Scientist: The target is RNA polymerase sigma factor SigS from Lewinellaceae: MPLPHPDHRYLTALRENDSQTLEALYRLASPGVQQWVLANGGTMADARDLFQEALISLHRSAHQPDFCLQCPIGALIFTICRNQWISQLRRKKREAEVRKIEAERYIPESATVSAYERWEEDQLEKQRLDATLAQLSETCQQLLRLLARGISPAEAAERLGMSNANTVYRRKNACLTRWRELLEAK

The starting minibinder is: MTRSEQFDLLVRANNAGDISFQEFDNLARAMLRVTNPKAGPPQPAAERRERRLREVLRKYRAIVEAAA

Colleague: The structures and binding effects we discuss are all predicted, not measured.

Scientist: Does N14Q/N26E/A28L/R54Y improve predicted binding, or is it a liability?

Colleague: It improves it, so this mutant becomes the parent. In the binder's second helix, L28 reaches target L129 and W179, where alanine made no lasting contact. Q14 keeps the hydrogen bond to target K172, while binder positions 26 and 54 stay off the interface. The added hydrophobic contact is a plausible cause, though no change is isolated.

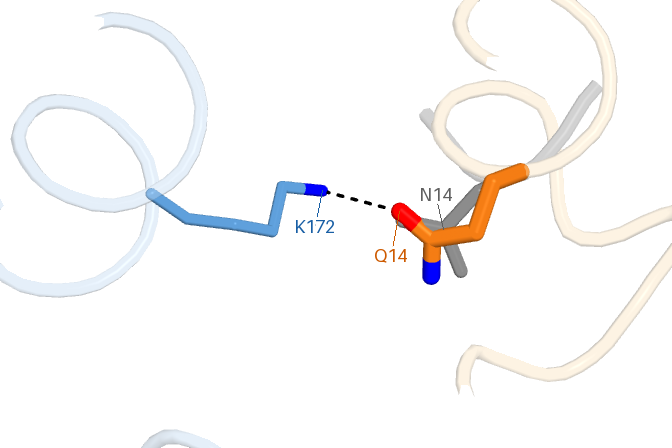
N14Q beside target K172, with the old side chain gray, the new one orange and target residues blue. The close-ups each come from a single predicted structure, whose polar contacts are dashed; the description keeps to bonds found in a majority of the models.

Scientist: Does N15H/R29W/R33Y/P41W reduce the binder's predicted affinity?

Colleague: Yes, sharply, and no reliable binding arrangement emerges. In the parent, N15 hydrogen-bonds to target K172 and N173, R29 touches target L129, R33 forms a salt bridge with target D122, and P41's backbone bonds to target R118. Aromatic rings may suit these largely polar contacts poorly.

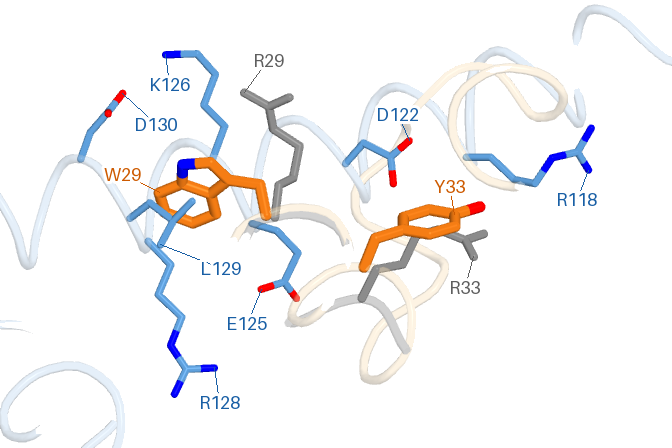
R29W and R33Y, overlaid on the parent's pose, near target D122, E125 and L129.

Scientist: Does the F7W/Q14E/N15R/L28I mutant retain less predicted affinity than the parent?

Colleague: Yes, far less, and its placement is uncertain. The parent's F7, in the first helix, nestles among target L176, W179, R180 and L183, where tryptophan may be too large. R15 would also bring positive charge near target K172. I can't separate these effects from those of the other changes.

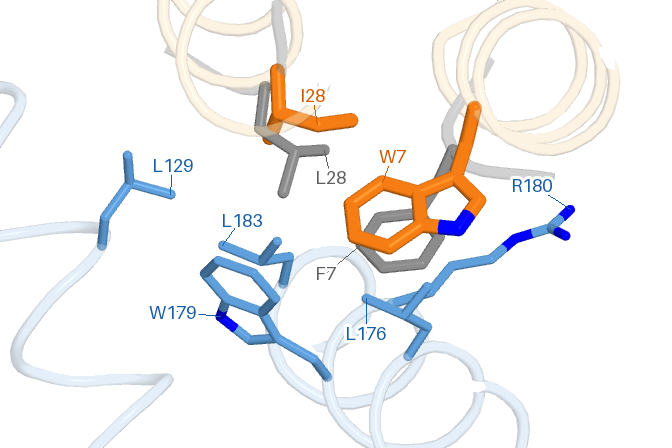
F7W and L28I with target L129, L176, W179, R180 and L183.

Scientist: Would you expect V11Q to help the binder engage the target?

Colleague: No, predicted engagement seems about the same, so the parent stays. Glutamine preserves valine's contact with target L176 and adds a hydrogen bond to target N173. That bond may only repay the cost of taking an amide out of water.

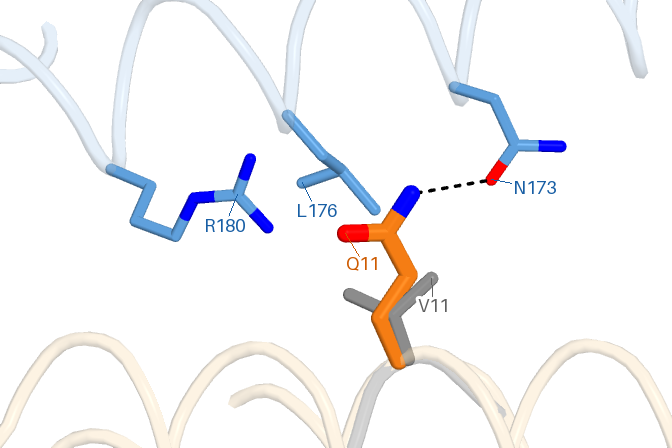
V11Q, with the binders superimposed, beside target N173, L176 and R180.

Scientist: Is S4D/D8Q/L32Y/G40K a predicted gain or a liability?

Colleague: A severe liability, with no dependable model of the complex. D8Q removes the charge that pairs with target R180, and S4D puts an acid near target E184. Tyrosine might also crowd the spot L32 fills against target E125 and L129. Any of these could contribute.

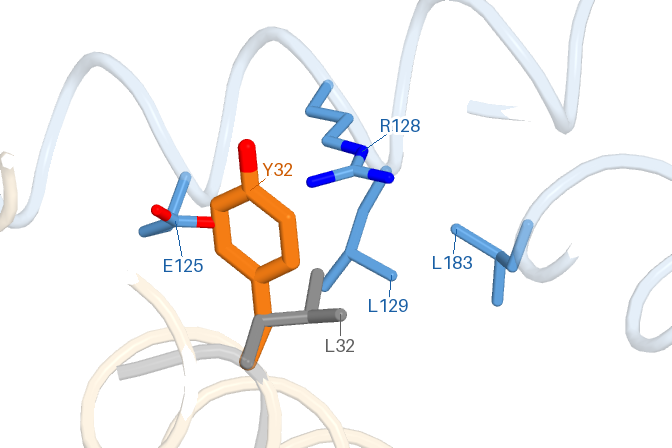
L32Y, overlaid on the parent's pose, near target E125, R128, L129 and L183.

Scientist: Does D25L lower the modelled affinity?

Colleague: No, it raises it greatly, and this becomes the parent. The aspartate, in the second helix, only grazed target L129 and W179. Leucine settles against target A148 and W179, and binder Q22 gains a hydrogen bond to that alanine's backbone. This nonpolar patch probably favors leucine because burying an unpaired charge is costly.

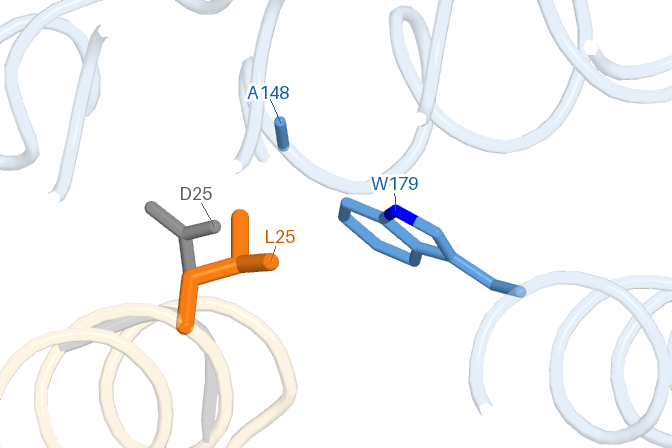
D25L, with the binders superimposed, beside target A148 and W179.

Scientist: Does S4G/V11I/L28I/L32G hold less predicted affinity than that parent?

Colleague: Yes, much less, and the binder shifts. L32 lay against target E125, R128, L129 and L183, whereas glycine just brushes the glutamate. I28 keeps target L129 but loses W179. Thinner hydrophobic packing is a likely contributor, and glycines can also destabilize helices.

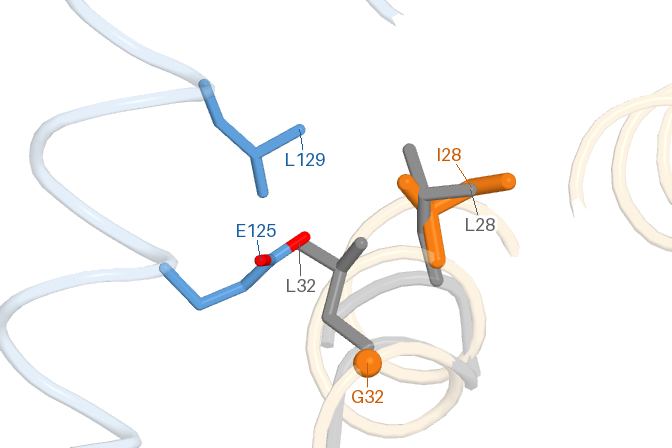
L32G and L28I, with the binders superimposed, near target E125 and L129.

Scientist: Should Q43L help engagement?

Colleague: It makes little predicted difference, and the parent stands. This binder loop residue only skimmed target E121, and leucine finds no steady partner. A hydrophobic side chain offers little with nothing to rest against.

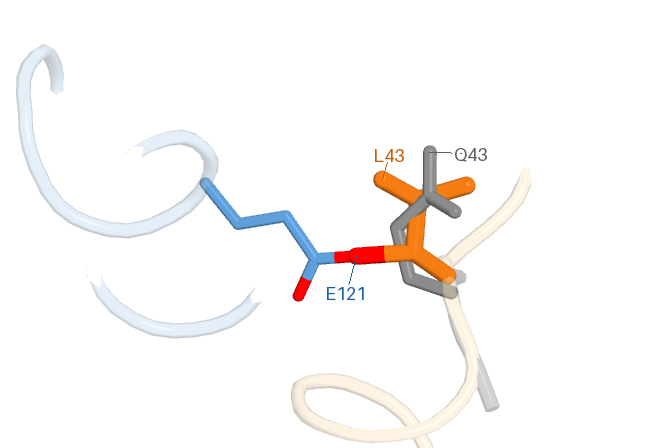
Q43L near target E121.

Scientist: Does F24W/N36L/A45V/R49E improve modelled binding or harm it?

Colleague: It harms it badly. W24 adds target W179 to phenylalanine's contact with L176, but the binder moves and its L28 loses that same tryptophan. The charge reversal at binder position 49 trades a salt bridge with target D122 for one with R118. The new contacts seem to come at the expense of established ones.

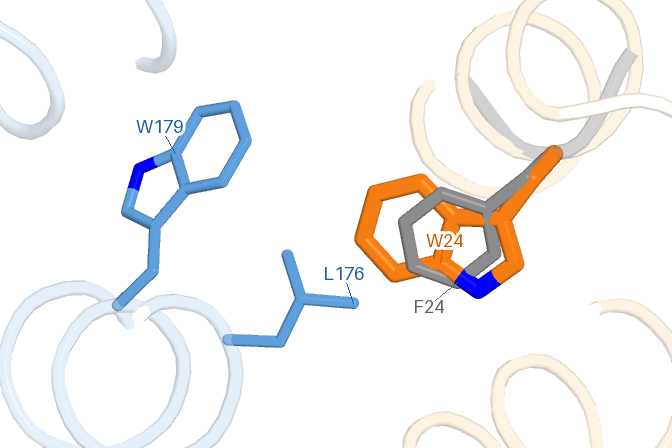
F24W, with the binders superimposed, beside target L176 and W179.

Scientist: Does N36W reduce predicted affinity?

Colleague: Yes, steeply. The loop asparagine made only glancing contact with target L124 and E125. Tryptophan rests on that leucine, but the binder shifts: its L32 leaves target E125 and R128, and its R49 loses the salt bridge to target D122. The bulky ring may lever the neighboring interface apart.

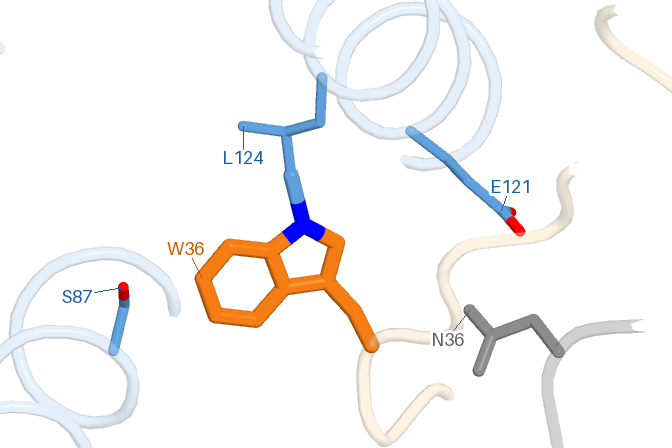
N36W, with the binders superimposed, near target S87, E121 and L124.

Scientist: Does Q43G retain less computed affinity than the parent?

Colleague: No, it holds more, and it becomes the parent. Like glutamine, glycine hardly meets target E121, but the backbone of binder A45 now hydrogen-bonds to that residue. Binder S4 also gains a backbone bond to target E184. Since leucine here was neutral, I suspect glycine's conformational freedom lets the loop and third helix settle.

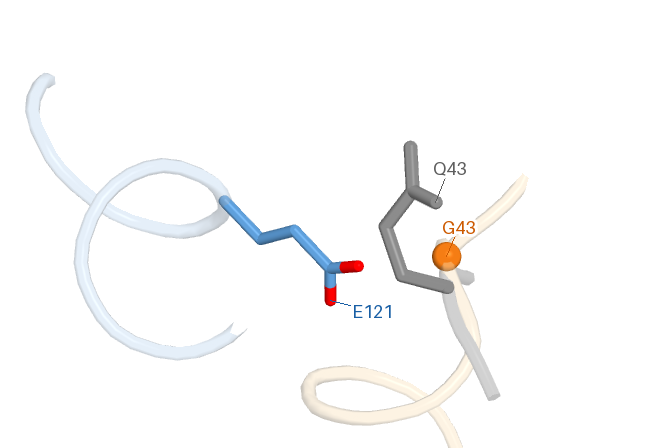
Q43G near target E121.

Scientist: Would you expect F21M to help?

Colleague: No, it should hinder engagement, by the prediction. Phenylalanine, in the second helix, sits among target L144, L147, A148 and L176. Methionine trades the L176 contact for target K172, and binder L25 loses target A148. A broad, rigid ring probably fills this hollow better than a flexible chain.

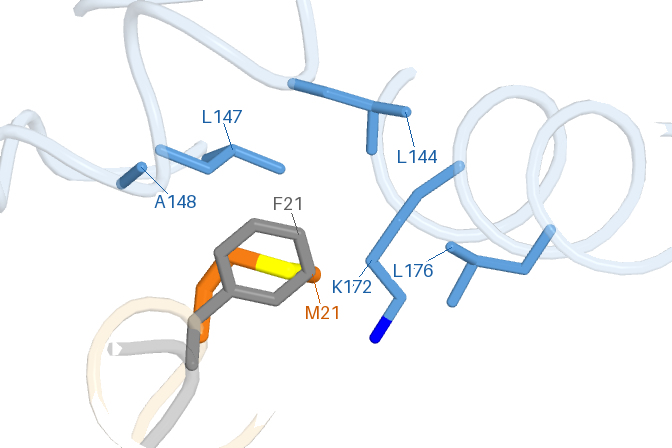
F21M among target L144, L147, A148, K172 and L176.

Scientist: Is R3E/F7M/R29W/A45F predicted to be an improvement or a liability?

Colleague: A major liability, leaving no trustworthy docked structure. In the parent, R3 and F7 both touch target L183, R29 lies along target D122 and E125, and A45's backbone bonds to target E121. E3 might have eased repulsion from target R128, but any such benefit is swamped.

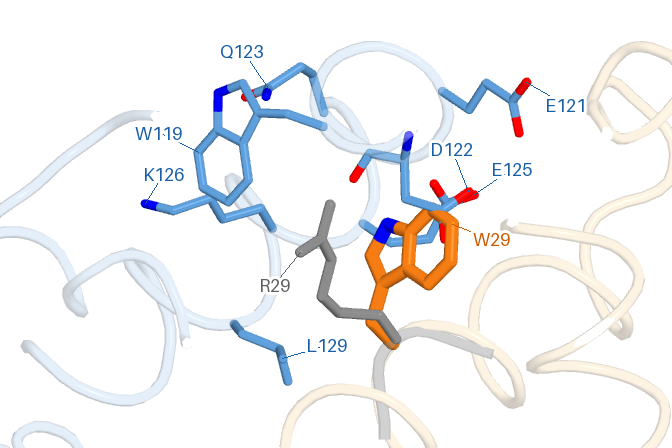
R29W, overlaid on the parent's pose, near target D122, E125, K126 and L129.

Scientist: Does R29W alone reduce predicted affinity?

Colleague: Yes, though less than that combination does. Tryptophan keeps arginine's hydrogen bond to the target D122 backbone and spreads onto target H5, P6, K126 and L129. However, binder R3, S4 and A45 lose hydrogen bonds elsewhere. The ring may disturb the overall fit, and it gives up a positive charge beside target acids.

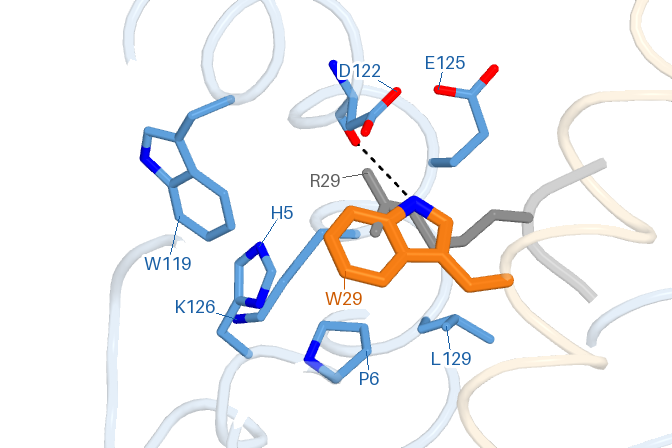
R29W among target H5, P6, D122, E125, K126 and L129.

Scientist: Does F21S/R29Q/A45E/R49A keep less modelled affinity than the parent?

Colleague: Yes, far less. Serine retains only target L147 from F21's hollow, and A49 cannot form the salt bridge to target D122. Q29 still bonds to that aspartate's backbone but is uncharged. Both hydrophobic and electrostatic contacts suffer, so the blame may be shared.

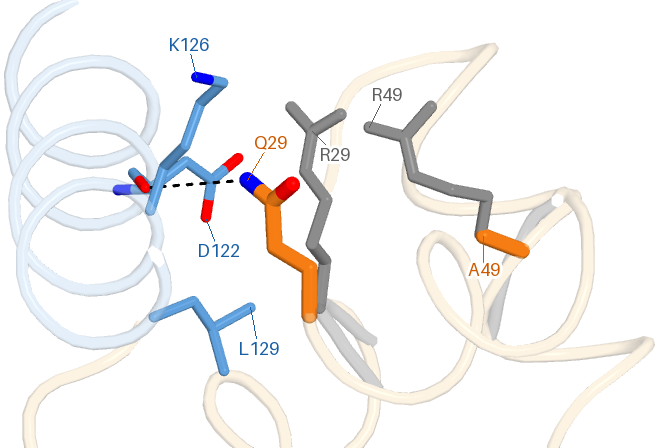
R29Q and R49A, with the binders superimposed, near target D122, K126 and L129.

Scientist: Should R3M/S4R/E26L/L32A help the binder engage?

Colleague: No, it is predicted to hinder it. M3 removes a charge near target R128, and R4 forms a salt bridge with target E184, but it also approaches the positive target R180. L26 keeps the contact with target P6. Of leucine's partners, A32 retains only target E125, a loss that may outweigh any gains.

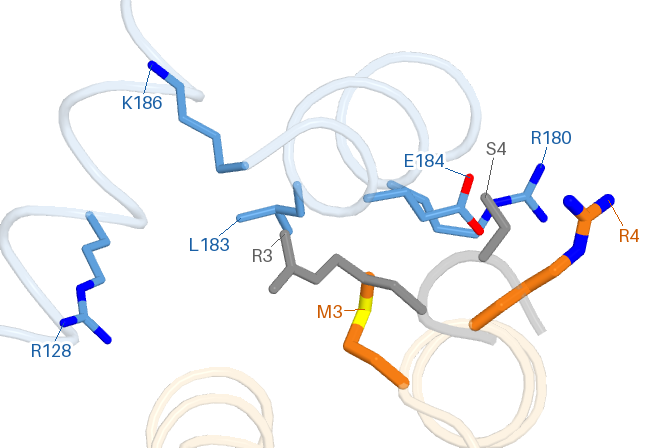
S4R and R3M near target R128, R180, L183 and E184.

Scientist: Does F7W/N15R/G43S/R58A improve predicted binding, or is it a liability?

Colleague: It's a large liability, and the binder changes position. W7 loses phenylalanine's contact with target W179. R15 keeps the bond to target N173 but loses K172 and Y169. S43 touches target R118 but gives up glycine's flexibility, while binder position 58 stays clear of the target. No single cause is isolated.

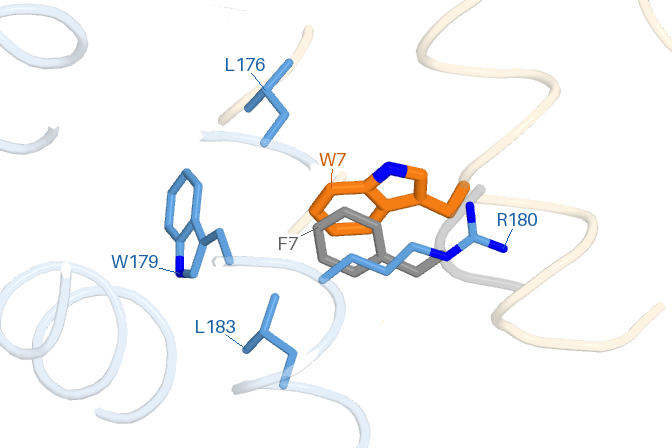
F7W with target L176, W179, R180 and L183.

Scientist: Which design comes out best overall?

Colleague: The one carrying N14Q/D25L/N26E/A28L/Q43G/R54Y, with a confidently modelled interface and far better predicted binding than the start: MTRSEQFDLLVRAQNAGDISFQEFLELLRAMLRVTNPKAGPPGPAAERRERRLYEVLRKYRAIVEAAA

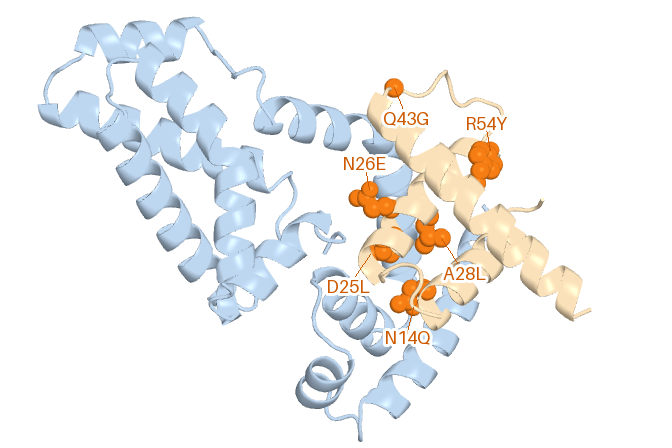
The final complex, with the target pale blue, the binder pale orange and side chains that differ from the start as orange spheres.

Scientist: So what does this target want from a binder?

Colleague: The predictions favor a close hydrophobic fit over target L129, L144, L147, A148, L176, W179 and L183. The binder supplies it with phenylalanine at 7, 21 and 24 and leucine at 25, 28 and 32. Single changes support L25 and F21 most directly, while position 11 accepts valine or glutamine.

Around that core, the favored design has hydrogen-bonding side chains at binder positions 4, 14 and 15, an acid at 8 for target R180, and arginines at 29 and 49 near target D122. Glycine at 43 appears to help the adjoining backbone reach target E121.

The predictions argue against aspartate at binder position 25, methionine at 21 and tryptophan at 29 or 36. Shrinking L32 or enlarging F7 also looks risky, though the evidence comes only from combined changes. An extra contact seems worth little if it displaces those already holding the binder in place.